A helical surface that mixes charged side chains with small hydrophobic patches poses a double problem: a binder has to cover the nonpolar carbon while leaving each charge with water or a partner. Here that surface belonged to a ferredoxin from Emticicia, and the binder was a nanobody. All structures and binding outcomes described here were computed, and none was measured.

Target sequence: MIPQKYQACIDACADCIVACKDASTEDLKEDDIEMMARSIKLDHDCAAVCILAMQSMASDSELVKQICKLCVEVCTICAEECDKYDYMEQCKICSEACRKCAIECAKM

Starting nanobody: EVQLVESGGGLVQPGGSLRLSCAASGGTSSTYIIGWFRQAPGKEREFVAAIITNGDTTAYADSVKGRFTISADNSKNTAYLQMNSLKPEDTAVYYCAKWDRTAWTDWGQGTLVTVSS

Modelled complex:
Amino acid sequence: MIPQKYQACIDACADCIVACKDASTEDLKEDDIEMMARSIKLDHDCAAVCILAMQSMASDSELVKQICKLCVEVCTICAEECDKYDYMEQCKICSEACRKCAIECAKM
Amino acid sequence: EVQLVESGGGLVQPGGSLRLSCAASGGTSSTYIIGWFRQAPGKEREFVAAIITNGDTTAYADSVKGRFTISADNSKNTAYLQMNSLKPEDTAVYYCAKWDRTAWTDWGQGTLVTVSS
């Protein structure tokens, strides 16, 4: 069974994955894709690390703390980039999800 | 390098309230996570609450959820922990810390909270 201590962080990572994938997809519809390039790259990086973090927590990996530390950093960077475009709904949602994921991973 | 100083601890009766302050000096303009931890005698330091200073994103330990509220005033570089409905189990030295990329760091000296009749 997944340790109860991980459940809040797992839930935050799951929300972050969905929000980042939605944001990257919606950002590609913008007229100025070059403006969005860094955000799109960071969304993909953040989603990938959050997937790894969830897998590590689900298996009670010896590396949970190290992986969650990386997750805090990538989610923080992604949230800061998304904040530049918070007038777009997908970026606002993504930034909020990344911040929640970062703070939950910092608890680990 | 950031220096964190806790204040606001004291003796309070069960059911009472206290507000702790965590003042930061030598700060930066970047977004950061600040957290409160506590350590009761003979026990390990445990997480209490955290906040991301450029927003209202917070997290709480289950044992304090609904009773404690963390907030930040960025103009004063200060985080606050409002502790309501205090219980004897909340008795501890409370520490604040800042997350620095890989770890909680820049720990303050701590402020003692005693909840007793």

Numbering runs sequentially along each chain, without an antibody scheme. Every swap was in the nanobody, and each mutant was compared with its parent, the best design up to that point.

The first mutant combined I33L in CDR1 with R101W in CDR3. I33 had rested against target I103, and R101 had formed a salt bridge with target E73. The pair came out behind in the prediction. Both new residues kept the same neighbors, but tryptophan could not pair with the charge, an uncompensated loss that may have contributed.

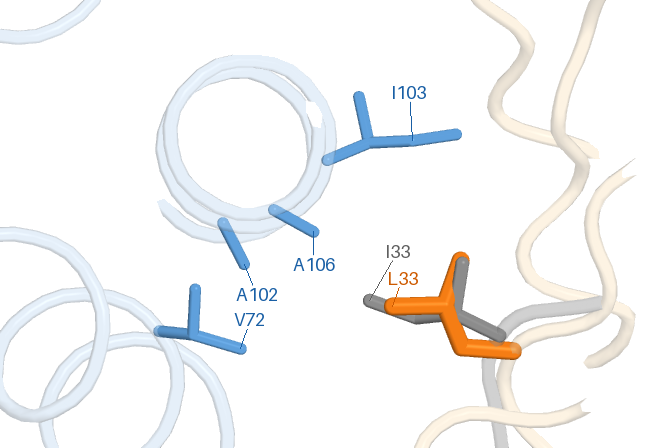
I33L is shown with the old side chain in gray, the new one in orange, and target V72, A102, I103 and A106 in blue. Here and below, any dashes link polar atoms that lie close in one sampled model; a bond that most other predictions lack is treated as absent in the text.

T58L altered a CDR2 residue with a backbone hydrogen bond to target K100, while W99Y replaced a CDR3 ring lying against target K69, V72 and A106. This mutant fell far behind in the prediction. No reliable binding arrangement emerged, so contacts could not explain the result.

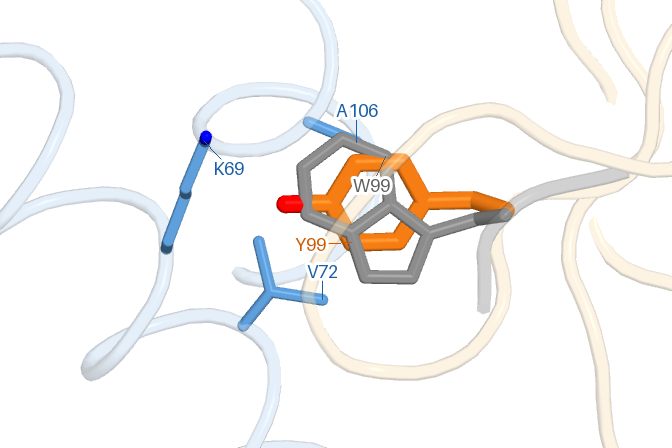
W99Y is shown with target K69, V72 and A106.

G55S changed a CDR2 position with no lasting target contact, and T102Q a CDR3 residue that grazed target K69. The prediction put this mutant ahead, and it became the parent. S55 brushed target R99, and Q102 made a backbone hydrogen bond with target K69. Either small addition could have helped.

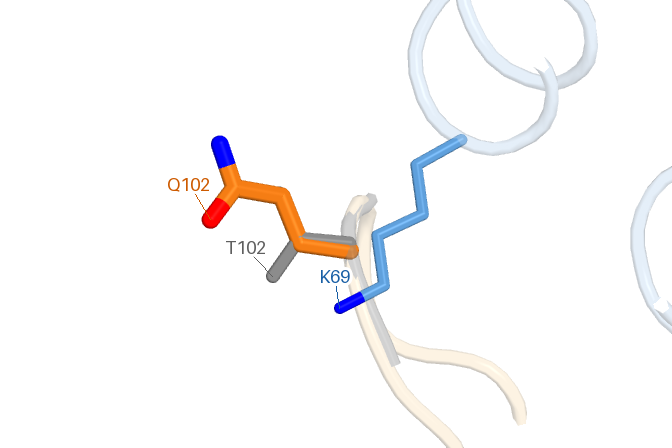
T102Q is shown beside target K69.

T58D, A59E and R101G replaced residues that respectively bonded to target K100, leaned on target I103 and paired with target E73. Together they came out far behind in the prediction. E59 gained a salt bridge to target K100 but sat near the like-charged target E104. The bridge to target E73 vanished, and binder I33 and A50 lost their packing on target I103. Repulsion and lost contacts probably outweighed the new pairing.

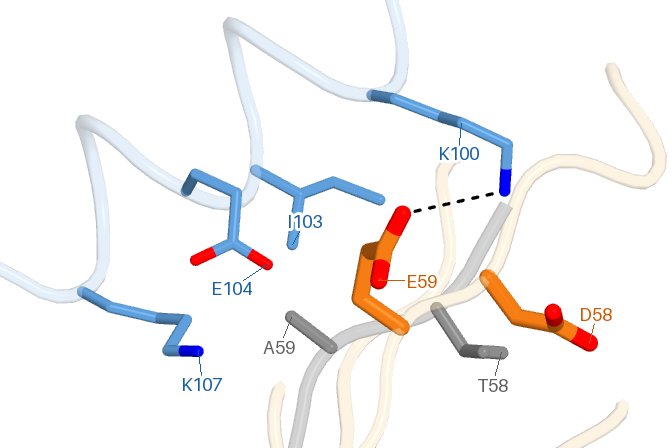
A59E and T58D appear with target K100, I103, E104 and K107.

Next, I34L changed a CDR1 residue without stable target contact, and S55Y enlarged the serine that skimmed target R99. The mutant came out ahead in the prediction, and both swaps were kept. Y55 lay against target R99 and hydrogen-bonded to target D83, while L34 stayed unengaged. Tyrosine, offering a flat ring to arginine and a hydroxyl to aspartate, seemed the likelier contributor.

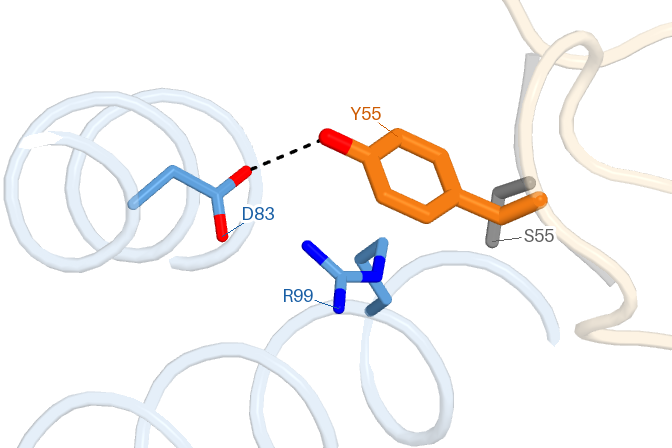
S55Y is shown with target D83 and R99.

A59K, W99F and R101H altered the alanine on target I103, the tryptophan across target K69, V72 and A106, and the arginine paired with target E73. The prediction placed this combination far behind. It gave no trustworthy pose from which to trace a cause.

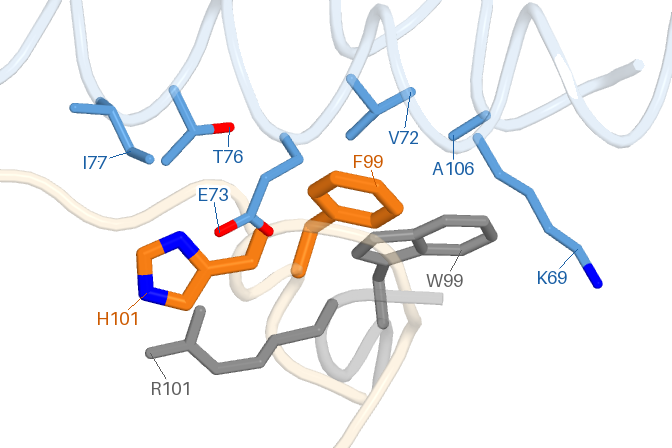
W99F and R101H appear with target K69, V72, E73, T76, I77 and A106.

Another mutant joined I33V, at a contact with target I103, to Y55N, at the contacts with target D83 and R99, and R101V, at the bridge to target E73. It trailed the parent by a wide predicted margin. Its placement was uncertain, perhaps because several contacting side chains had been shortened at once.

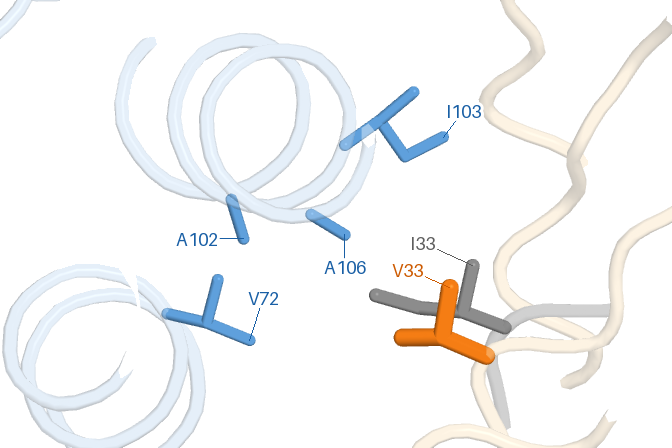
I33V is shown with target V72, A102, I103 and A106.

Within CDR2, I51F, T57E and A59Y came together. I51 had grazed target I103, T57 had lain against target R99 and K100, and A59 against target I103. This mutant came out far behind in the prediction. E57 formed a salt bridge with target R99 and Y59 still met target I103, but the nanobody shifted. Binder A50 and F51 no longer engaged target I103, and backbone hydrogen bonds to target K100 and K107 were lost. The added bulk may not have fitted the original arrangement.

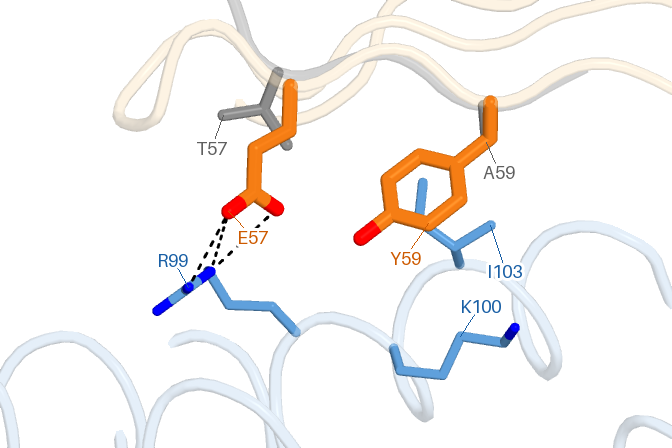
T57E and A59Y appear with target R99, K100 and I103, with the old binder laid onto the new pose.

A50Y and I51A changed a firm and a faint contact with target I103, and T57S trimmed the threonine beside target R99 and K100. In the prediction they landed far behind. The nanobody moved, with Y50 hydrogen-bonding to target E104 and S57 to target E96, while binder I52 and A59 left target I103. The new polar bonds apparently did not repay the disrupted packing.

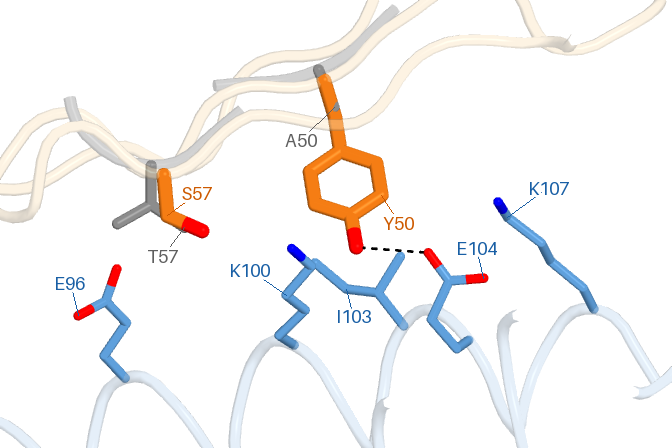
T57S and A50Y appear with target E96, K100, I103, E104 and K107, with the old binder laid onto the new pose.

In CDR3, D100E, R101N and Q102F replaced an unengaged aspartate, the arginine bridging to target E73, and a glutamine that by then only grazed target K69. The mutant came out ahead in the prediction and became the parent. E100 remained unengaged and N101 scarcely reached target E73, but F102 spread across target K69, L70 and E73, with a backbone hydrogen bond to that glutamate. Binder W99 also bonded to target E73, and binder I33 reached target A102. Covering the leucine and the carbon stems of its charged neighbors, along with the new bonds, plausibly more than offset the lost salt bridge.

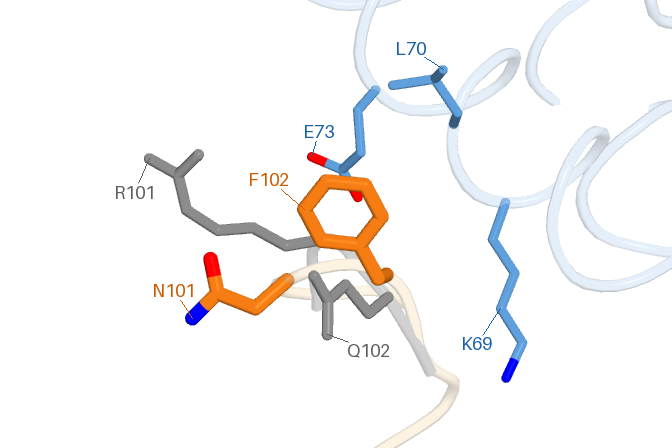
Q102F and R101N are shown with target K69, L70 and E73.

Y55S and F102L removed the ring beside target D83 and R99 and the ring over target K69, L70 and E73. The prediction put this mutant behind. S55 lost the bond to target D83 and hardly met target R99, while L102 kept its other contacts but missed target L70. Shorter reach at either position could have been responsible.

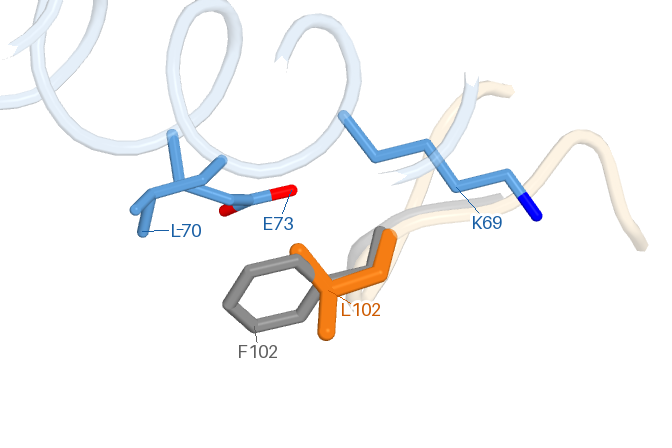
F102L is shown with target K69, L70 and E73.

T57I, next to target R99 and K100, was paired with W99F, at the tryptophan that covered target K69, V72 and A106 and bonded to target E73. They came out behind in the prediction. Both positions kept their packing partners, and binder N101 gained a backbone hydrogen bond with target E73. Phenylalanine, however, lacks the indole NH, and losing its bond may have mattered, although T57I could have shared the cost.

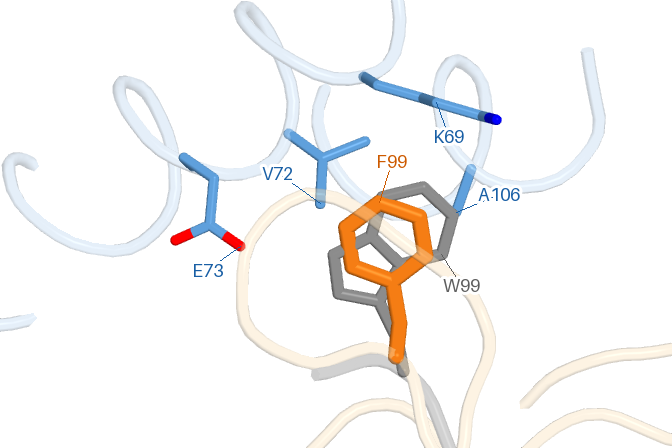
W99F appears with target K69, V72, E73 and A106.

I33L, Y55F and N101I changed the isoleucine on target A102 and I103, the tyrosine at target D83 and R99, and the asparagine just touching target E73. The result was far behind in the prediction. L33 lost target A102, F55 kept target R99 but had no hydroxyl for target D83, and I101 stayed marginal. Side-chain shape and the missing bond may both have counted.

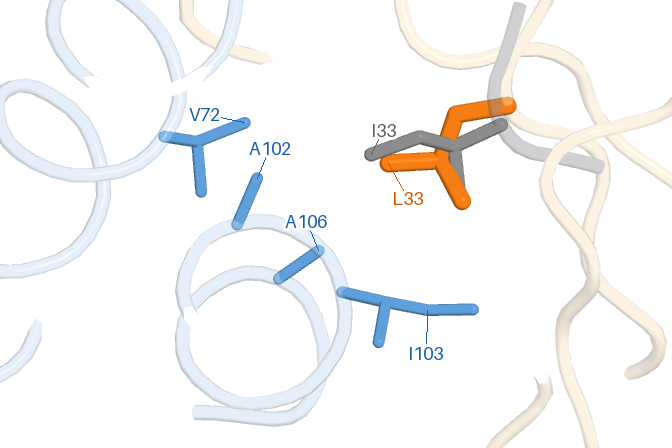
I33L is shown among target V72, A102, I103 and A106.

T58M, at the backbone bond with target K100, accompanied F102K, at the ring covering target K69, L70 and E73. This mutant fell behind in the prediction. Both backbone bonds survived, but K102 packed only against target E73. Binder T57 gained target I103, while binder I33 lost target A102. Lysine was probably a poor match for a patch containing leucine and another lysine.

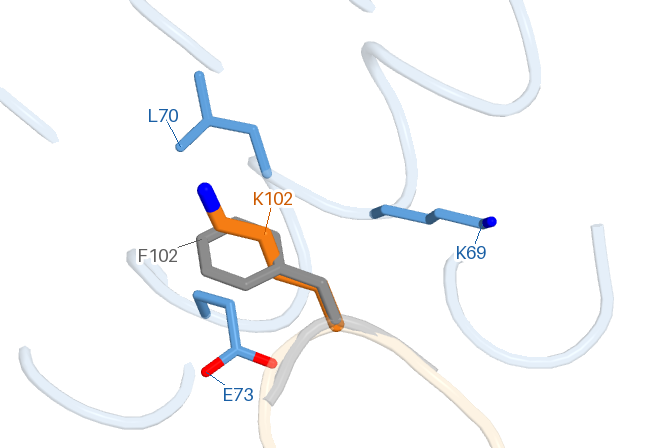
F102K appears with target K69, L70 and E73.

Y55S was then combined with F102T, putting small hydroxyl-bearing residues where rings had met target D83 and R99 and target K69, L70 and E73. The prediction left this mutant far behind. S55 only brushed target R99, and T102 engaged just target K69. Binder W99 lost its bond to target E73, and binder I33 its contact with target A102. Since Y55S with F102L had fared less badly on the same parent, position 102 appeared to prefer the larger, more hydrophobic side chain.

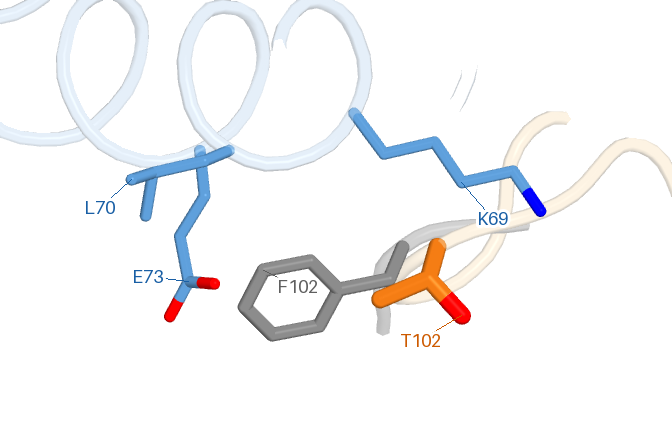
F102T is shown beside target K69, L70 and E73.

N101R restored arginine where asparagine grazed target E73, and F102N replaced the ring over target K69, L70 and E73. The pair came out behind in the prediction. The salt bridge did not return, N102 made only a backbone hydrogen bond with target K69, and binder W99 and I33 again lost target E73 and A102, respectively. Arginine seemingly could not make up for the missing ring.

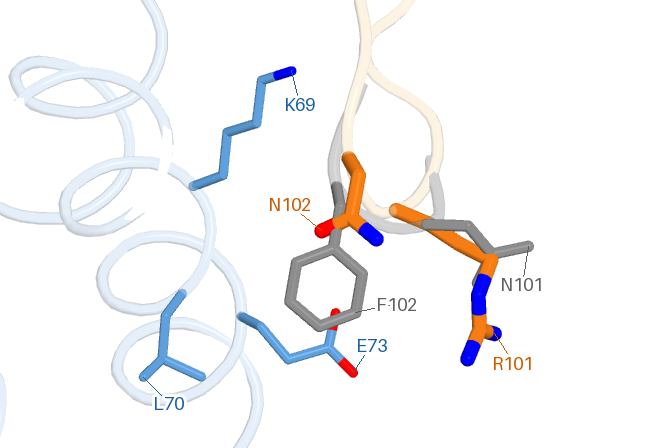
F102N and N101R appear with target K69, L70 and E73.

T31S in CDR1 and T105S in CDR3 trimmed threonines that had no persistent target contact. The mutant came out about level in the prediction, and the parent was retained. Neither serine engaged the target, which probably explained the indifference.

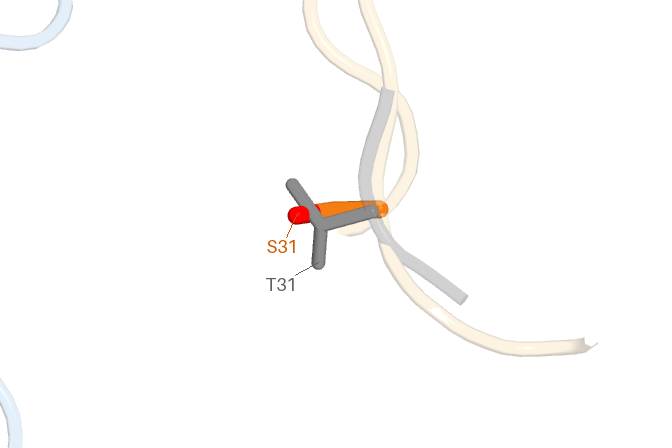
T31S is shown with no target residue near enough to be drawn.

The best design therefore differed from the start by I34L, G55Y, D100E, R101N and T102F. It came out far ahead of the starting nanobody in the prediction, with a confidently modelled interface.

Final nanobody: EVQLVESGGGLVQPGGSLRLSCAASGGTSSTYILGWFRQAPGKEREFVAAIITNYDTTAYADSVKGRFTISADNSKNTAYLQMNSLKPEDTAVYYCAKWENFAWTDWGQGTLVTVSS

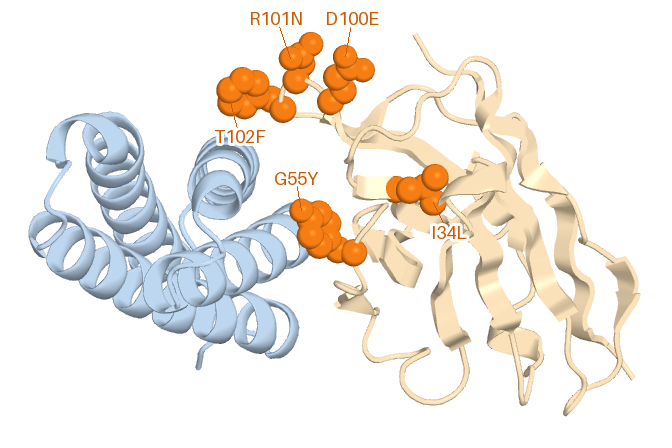
The final complex is shown with the target in pale blue, the binder in pale orange, and side chains that differ from the start as orange spheres.

Overall, the predictions favored a close hydrophobic fit around target I103, supplied by binder I33, A50, I52 and A59 and flanked by aromatic residues. These were a tyrosine at 55 for target D83 and R99, a tryptophan at 99 to cover target V72 and bond to target E73, and a phenylalanine at 102 to reach target L70. Binder T57 and T58 held target K100, while binder F47 and W104, which like I52 were never varied, met target K107 and A106. The salt bridge from binder position 101 was dispensable in the remodelled CDR3, and new bridges did not rescue mutants that lost packing. Although swaps were always tested in groups, the predictions argued against bulky or charged replacements for the interface alanines, reshaping binder I33, and stripping the rings or hydrogen-bond donors from the aromatic positions.